Designing a minibinder against a putative sulfoacetate-CoA ligase from Betaproteobacteria

Target sequence: MGLTETAAPVFTNPLERSARKLGSPGRAFGNQARVIDPDSGVEQAVGVAGEIVVRGENVMAAYYKAPAESARAFTADGWLRTGDLGYRDEQGFYFITGRLKELIIKGGENIAPREIDEVLLAHPAVLEAAAFAIPDPLYGQEIAAGVVLKPGEVGEDLIAFCRHHLGRFKTPARILLLEELPKGPSGKVQRLRLPNLIAQDR

Starting binder: MKKMNVEEAVKKIEEAAERLKVSPRLRAAVRRTIKALREEMPDAEFEEVEVKKPKDLALFLDEIVYKYRSRRRRR

Here is the predicted structure of the unmutated complex.
């Protein structure tokens, strides 16, 4: 007798532009969403980054960009893994900070590349920045960054700037000064193409 | 400030890794770092630190790796 209808989108933004938050897909209305630690599955507190997972009958309709045979199915307790990293604020807005496969894992610590990007972008000489993982024999992975400088800038203090704001552990071991960052058709930076530039740079 | 020799640091690291039930990736980093420490820096000293979370352990390992790489650069 009862059919369950779930038509609400996973995330929705307020109608007013002034109520929207930059870099957020919105709040989870009508469906459930969580931020979890991708390894342990433990739900993260407000403001703590992790993997965004979602639940609801309309979830597959809102998230159908990949082939159905994908192994990125559900958690053991039925949450669809979005493959996105992010956090939730106290008002229930979600913020995407990266992709799970773009995560930097240094010494067993999960580092969101965007945390490093945002520090680099705060530097007055920096026009664009994208952090990414490179192999490392002791840590497993180490941090690198591609940086585009504003015209006329030299970026002499980028490492020191990062060390001051992030600490040594999260400071890139290598910074590549580039004329442009690799981007997809949408104009979104494609971090996974950056390691190829280190191999070419030698 | 109190200082630890290599074996005191190793003991602290190994006990913390077990107590905190650290991830396989952090445990592997612990193993690699201890090996490098014993083989290349048997005379090193470290300031005593509290290790309450896996992140504290990762940061202490970072201190060790930093010293290791600093020595290799100087030859």
């Amino acid at each position: 007798m009862g059919l369950t209808e779930t038509a609400a989108p996973v995330f929705t933004n307020p109608l007013e532009r002034s109520a929207r938050k930059l870099g957020s897909p919105g709040r989870a209305f009508g469906n459930q969403a969580r931020v979890i630690d991708p390894d342990s599955g433990v739900e993260q507190a407000v403001g703590v980054a992790g993997e965004i997972v979602v639940r609801g009958e309309n979830v597959m309709a809102a998230y159908y960009k990949a082939p159905a045979e994908s192994a990125r199915a559900f958690t053991a307790d039925g949450w669809l893994r979005t493959g996105d990293l992010g956090y939730r604020d106290e008002q229930g807005f979600y913020f995407i900070t990266g992709r799970l496969k773009e995560l930097i894992i240094k010494g067993g610590e999960n580092i969101a590349p965007r945390e490093i990007d945002e520090v680099l972008l705060a530097h007055p000489a920096v026009l664009e920045a994208a952090a990414f993982a490179i192999p490392d024999p002791l840590y497993g992975q180490e941090i690198a960054a591609g940086v585009v400088l504003k015209p006329g800038e030299v970026g002499e203090d980028l490492i020191a700037f990062c060390r001051h704001h992030l600490g040594r552990f999260k400071t890139p071991a290598r910074i590549l000064l580039l004329e442009e960052l690799p981007k997809g058709p949408s104009g979104k930076v494609q971090r996974l193409r950056l390691p190829n530039l280190i191999a070419q740079d030698r | 400030m109190k200082k630890m020799n290599v074996e005191e640091a190793v003991k602290k690291i190994e006990e913390a890794a077990e107590r905190l039930k650290v991830s396989p990736r952090l445990r592997a980093a612990v193993r690699r770092t201890i090996k490098a420490l014993r083989e290349e820096m048997p005379d090193a000293e470290f300031e005593e630190v509290e290790v309450k979370k896996p992140k504290d352990l990762a940061l202490f390992l970072d201190e060790i790796v930093y010293k290791y790489r600093s020595r290799r650069r100087r030859r």

All structures and effects on binding described here were computed, so they are plausible estimates rather than measurements.

1. Carrying A16L, the binder was predicted to interact with the target more strongly than the starting design did. Position 16 lay in the binder's first helix, where neither alanine nor leucine made steady contact with the target. Elsewhere, binder Arg25 came to rest against target Asp39. Leucine is larger and suits helices well, so it may have improved the binder's own packing, although the contacts did not establish a cause. This mutant became the template, meaning the best design so far, on which the next replacement was made and against which it was judged.

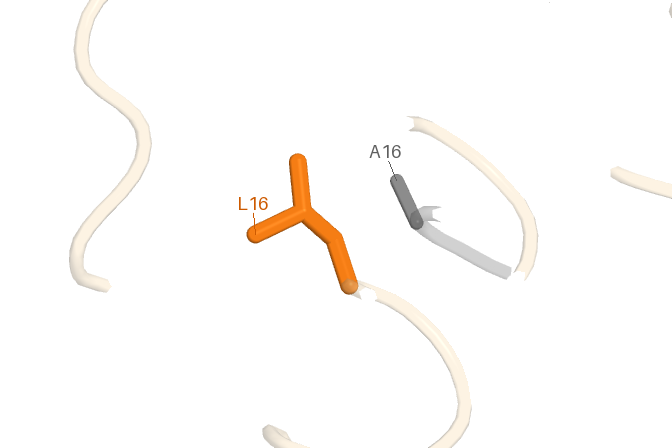
The A16L site, with no target residue near enough to draw; close-ups show the old side chain in gray, the new one in orange and target residues in blue. Here and below, any dashes link polar atoms that lie close in one sampled model; the discussion ignores those that don't recur across predictions.

2. The predicted affinity of the L59K mutant came out far behind that of the template. Leu59, in the binder's third helix, had lain against target Phe169, and with lysine there the complex could not be modelled with confidence. A positive charge was probably a poor substitute for a hydrocarbon next to this ring, especially as the ring's neighbors in the target sequence, Arg168 and Lys170, were also positive. Leucine was kept.

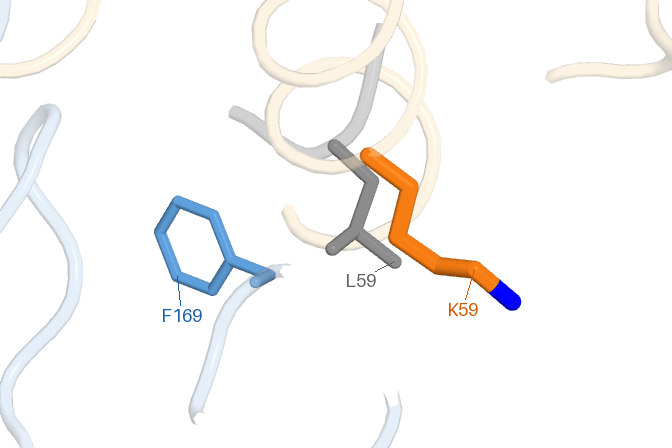
The L59K replacement, shown with target Phe169.

3. In the modelled complex, the A29V mutant bound less favorably than the template. Ala29, in the second helix, had sat against Gly107 in a target loop. Valine kept that contact and reached target Tyr139, which binder Arg69 now touched as well. These added contacts did not account for the decline. Valine branches at its beta carbon, close to the backbone, and may have fitted the helix poorly. The replacement was dropped.

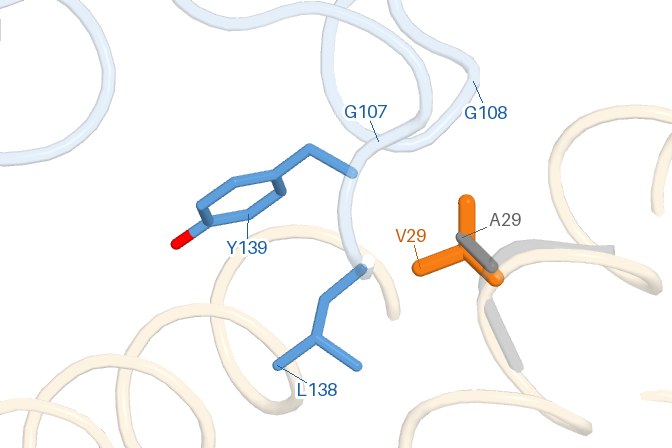
The A29V replacement, shown with target Gly107, Gly108, Leu138 and Tyr139.

4. With P54G, the binder formed a weaker predicted interaction than the template. Pro54, in the third helix, had only grazed target Glu109, and glycine made no steady contact. Other parts of the interface changed too: binder Arg25 left target Asp39, binder Asp62 stopped packing against target Tyr139, and binder Lys55 moved away from the like charge of target Lys170. Proline restrains the backbone whereas glycine frees it, so the proline may have helped to position the helix. It stayed in the template.

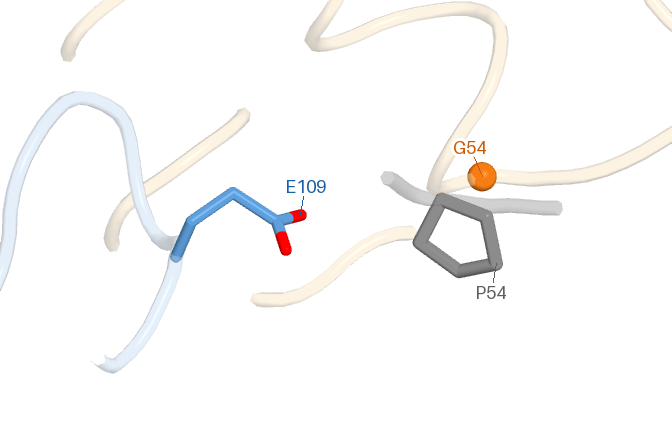
The P54G replacement, shown with target Glu109.

5. Set against the template, the computed affinity of the A58V mutant came out about even. Ala58, in the third helix, had touched target Glu109, and valine touched target Phe169 as well. Binder Asp62 gained a backbone hydrogen bond with target Tyr139, and binder Arg69 a salt bridge with target Glu142. However, packing was lost between binder Lys55 and Glu109, binder Leu59 and Phe169, and Asp62 and Tyr139. The extra bulk seemed to trade one set of contacts for another, and alanine was retained.

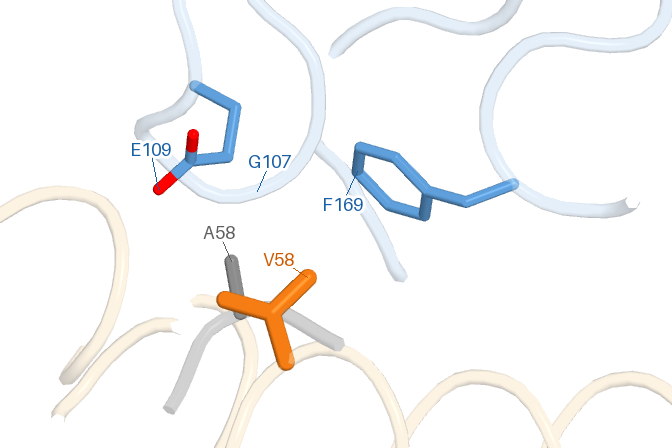
The A58V replacement, shown with target Gly107, Glu109 and Phe169.

6. In the calculations, the D62V mutant bound far less favorably than the template. Asp62, in the third helix, had formed a salt bridge with target Arg168 and a hydrogen bond with target Tyr139, while packing against both Tyr139 and Phe169. The mutant yielded no reliable binding arrangement. Valine is similar in size to aspartate, but its side chain has neither charge nor hydrogen-bonding atoms, so the loss of those polar links was the likely cause. The template was unchanged.

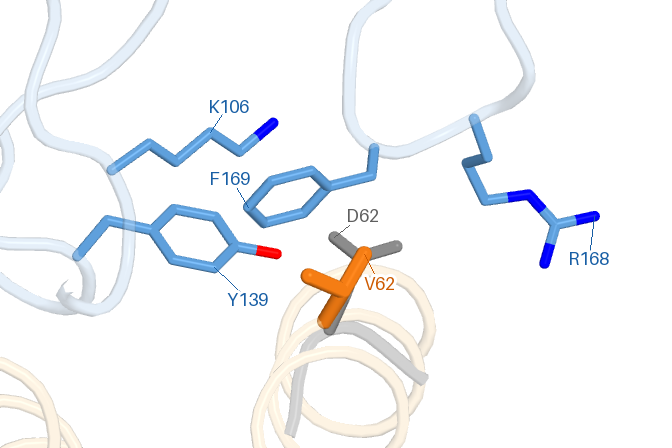
The D62V replacement, shown with target Lys106, Tyr139, Arg168 and Phe169.

7. Carrying P54Y, the binder was expected to interact far more weakly than the template. Proline's light touch on target Glu109 gave way to a complex with no dependable placement of the binder. Tyrosine, like glycine, removed the backbone restraint, and its large ring may also have crowded the nearby target loop. Both replacements thus suggested that proline mattered more for its shape than for its contact, and it was kept.

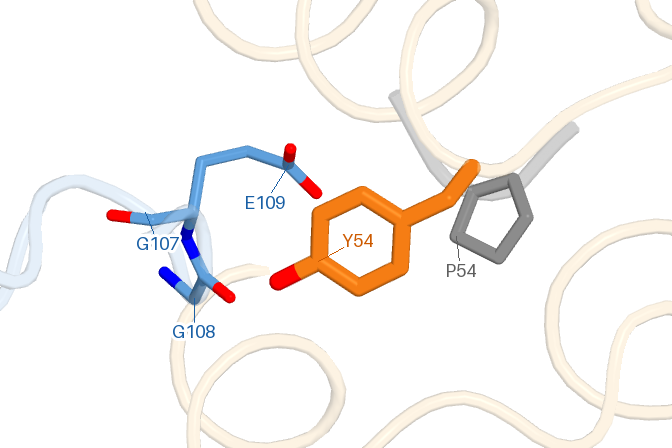
The P54Y mutant laid onto the template's pose, shown with target Gly107, Gly108 and Glu109.

8. The predicted affinity of the F46V mutant came out ahead of the template's. Position 46 lay in a binder loop, and neither residue there made steady contact with the target. The only change at the interface was that binder Arg25 stopped packing against target Asp39, which did not explain the gain. A smaller side chain may have suited the binder's own fold. This mutant, carrying A16L and F46V, became the template.

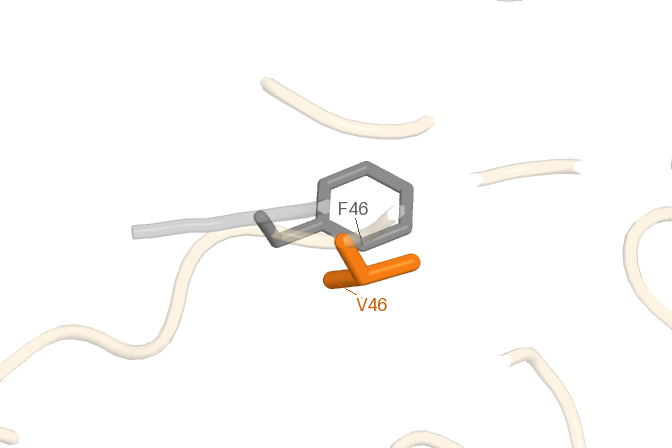
The F46V site, with no target residue near enough to draw.

9. In the modelled complex, the A29F mutant bound more favorably than the template. Alanine had reached only target Gly107, whereas phenylalanine also lay against target Leu138 and Tyr139, spanning two loops. Glycine has no side chain and leaves its backbone open to a flat ring, while leucine and tyrosine offer nonpolar surface. The ring probably fitted this site in a way that the short, branched valine had not. A29F joined the template.

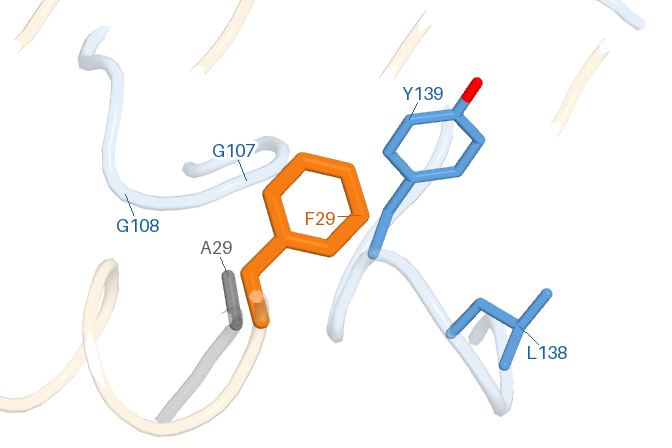
The A29F replacement, shown with target Gly107, Gly108, Leu138 and Tyr139.

10. With E63D, the predicted interaction roughly matched that of the template. Glu63, in the third helix, had formed a salt bridge with target Arg168, and aspartate did the same despite being one carbon shorter. The long, flexible arginine could apparently meet either acid. With nothing gained, glutamate stayed.

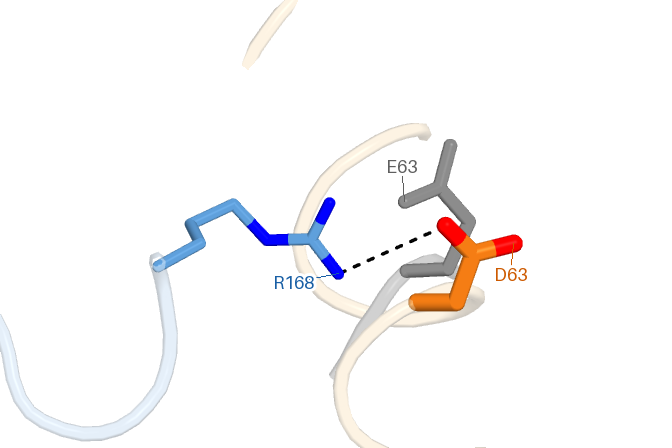
The E63D replacement, shown with target Arg168.

11. The computed affinity of the R75Q mutant came out level with the template's. This was the binder's last residue, in its tail, and it had no steady contact with the target as either arginine or glutamine. Removing one positive charge away from the interface seemed to matter little, and the replacement was not carried forward.

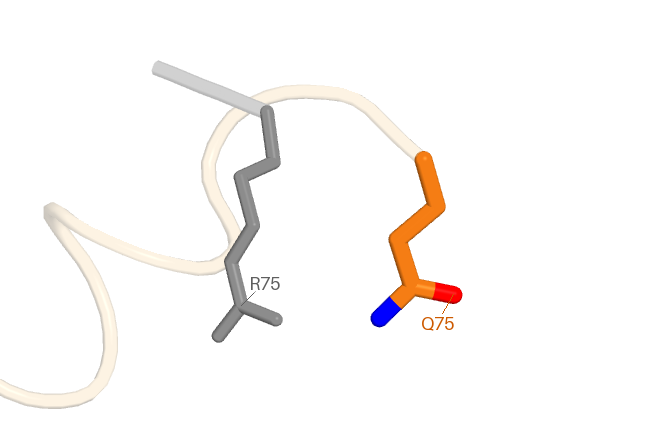
The R75Q site, with the earlier binder laid onto the new pose and no target residue near enough to draw.

12. In the calculations, the L59M mutant bound about as favorably as the template. Methionine took over leucine's contact with target Phe169, as suited a flexible nonpolar side chain of similar size. Binder Arg25 also gained packing and a backbone hydrogen bond with target Asp39, without a clear benefit. Leucine remained in the template.

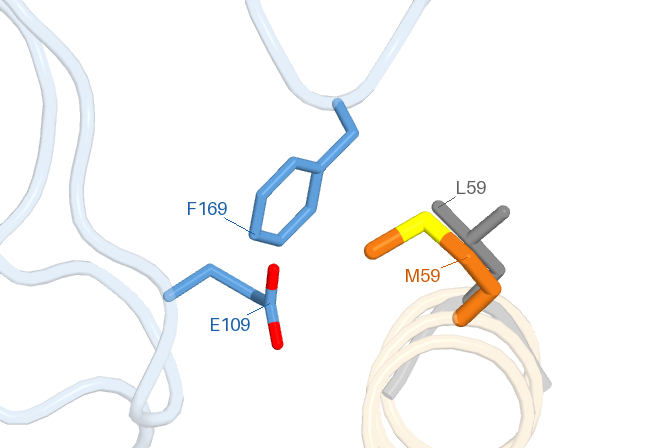
The L59M replacement, shown with target Glu109 and Phe169.

13. Carrying L59Y, the binder formed a predicted interaction on a par with the template's. Tyrosine, too, rested on target Phe169. The position therefore seemed to accept quite different shapes, provided that they offered a broad nonpolar surface to the target's ring. The larger residue brought no advantage and was not adopted.

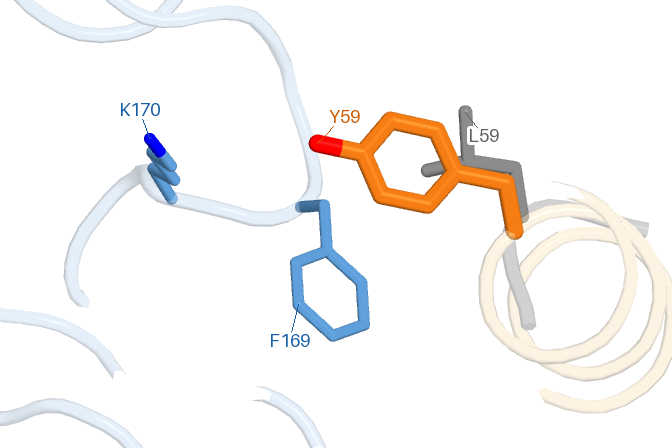
The L59Y replacement, shown with target Phe169 and Lys170.

14. Set against the template, the predicted affinity of the F29L mutant came out far behind. Phe29 had covered target Gly107, Leu138 and Tyr139, but with leucine no trustworthy model of the complex emerged. Hydrophobicity alone was evidently insufficient. Valine and leucine had each fared worse than the residue they replaced, which suggested that the site accommodated a small methyl group or, better, a flat ring more readily than a branched chain. Phenylalanine was kept.

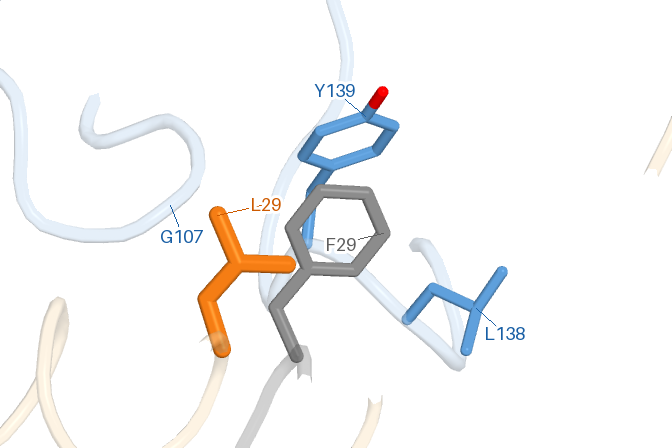
The F29L replacement, shown with target Gly107, Leu138 and Tyr139.

15. In the modelled complex, the S70E mutant bound much as the template did. Ser70 lay in the third helix, next to the interface residue Arg69, but had no steady contact with the target. Glutamate made none either, so its added charge apparently found no partner there. The template kept serine.

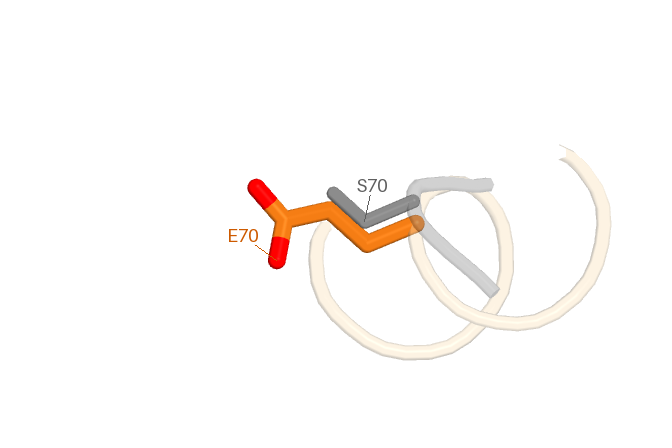
The S70E site, with no target residue near enough to draw.

16. With D62W, the binder's predicted interaction was far weaker than the template's. Tryptophan still hydrogen-bonded to target Tyr139, added a backbone hydrogen bond with it, and packed against target Tyr139, Arg168 and Phe169. Binder Arg69 gained contact with target Leu138 while binder Tyr68 lost it. The salt bridge to Arg168, however, was gone. Valine had also removed the negative charge, so the simplest inference was that this position needed an acid, and that packing and hydrogen bonds could not compensate. Aspartate stayed.

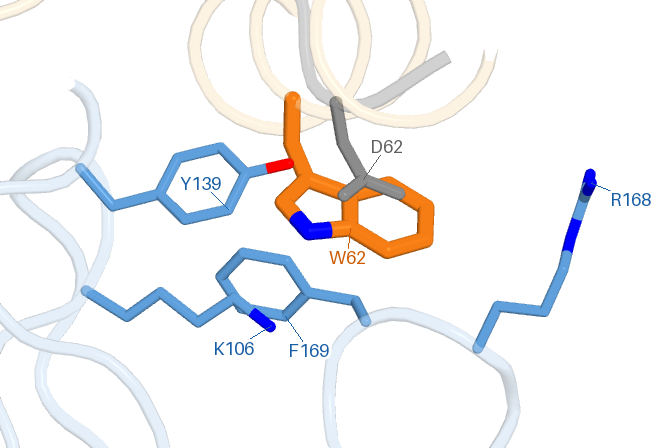
The D62W replacement, shown with target Lys106, Tyr139, Arg168 and Phe169.

17. The computed affinity of the Y66F mutant came out about even with the template's. Tyr66, in the third helix, had lain against target Arg168, and phenylalanine preserved the contact. Aromatic rings pack well against arginine, and the tyrosine hydroxyl appeared to add little. The template was left as it was.

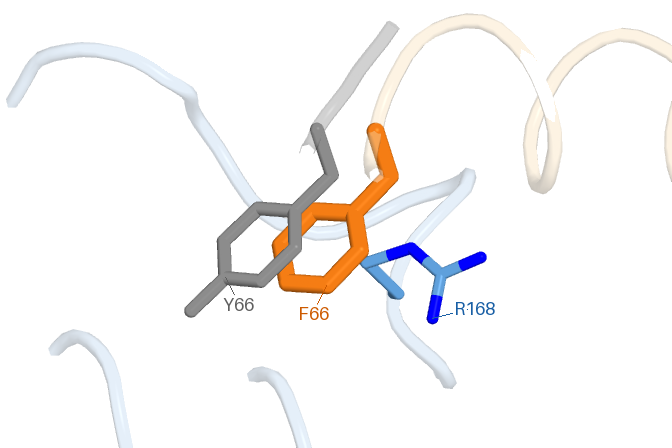
The Y66F replacement, shown with target Arg168.

18. In the calculations, the L59Q mutant bound less favorably than the template. Glutamine did not maintain leucine's contact with target Phe169, and binder Lys55 lost its packing against target Glu109. A polar amide probably favored water over the aromatic ring. This fitted the other results at position 59, where methionine and tyrosine had been tolerated and charged lysine had been very costly. Leucine was retained.

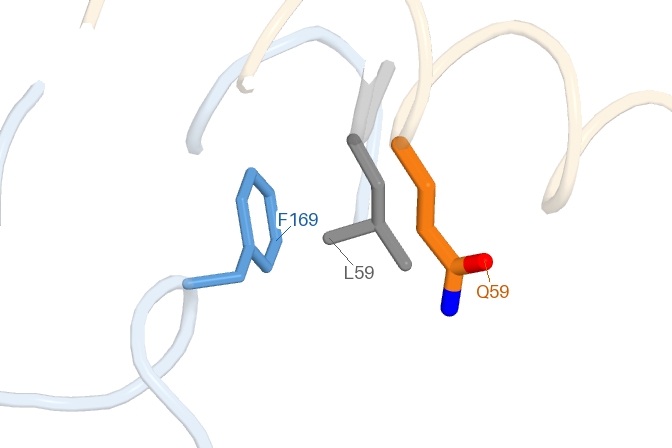
The L59Q replacement, shown with target Phe169.

The best design overall was mutant 9, which combined A16L, F46V and A29F. It was predicted to bind far better than the starting design, and its interface was modelled with confidence.

Final binder: MKKMNVEEAVKKIEELAERLKVSPRLRAFVRRTIKALREEMPDAEVEEVEVKKPKDLALFLDEIVYKYRSRRRRR

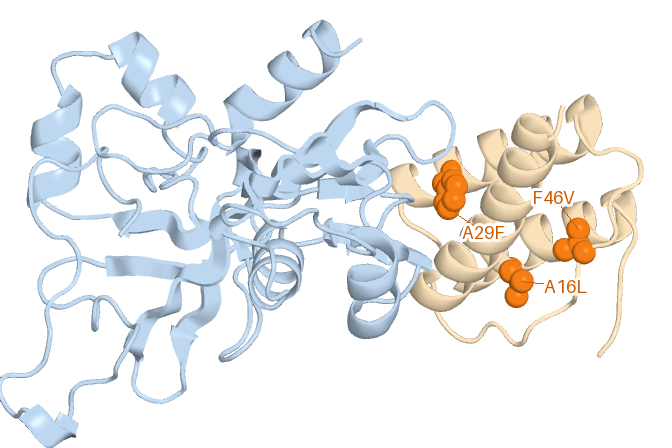
The whole final complex, with the target in pale blue, the binder in pale orange and the side chains that differ from the start as orange spheres.

For this target, the predictions favored an interface built on the binder's second and third helices. They called for an aromatic ring at binder position 29, against target Gly107, Leu138 and Tyr139, and for aspartate at 62, linking target Arg168 and Tyr139. Position 59 needed a largely nonpolar side chain against target Phe169, with leucine, methionine and tyrosine about equal. Either acid served at 63 and either phenylalanine or tyrosine at 66, both positions facing Arg168, while alanine and valine were comparable at 58. Proline was preferred at 54 and, away from the interface, leucine at 16 and valine at 46.

Other contacts in the final model were never tested by replacement. Binder Arg25 and Arg69 formed salt bridges with target Asp39 and Asp136, respectively, and Arg25 also touched target Ile105. Binder Arg32, Val65 and Tyr68 gathered around target Leu138, and binder Lys55 lay on target Glu109, near the like charge of Lys170.

The predictions argued against valine or leucine at binder position 29, glycine or tyrosine at 54, lysine or glutamine at 59, and giving up the negative charge at 62. They favored side chains matched to the target in shape and charge over those that merely touched more of it.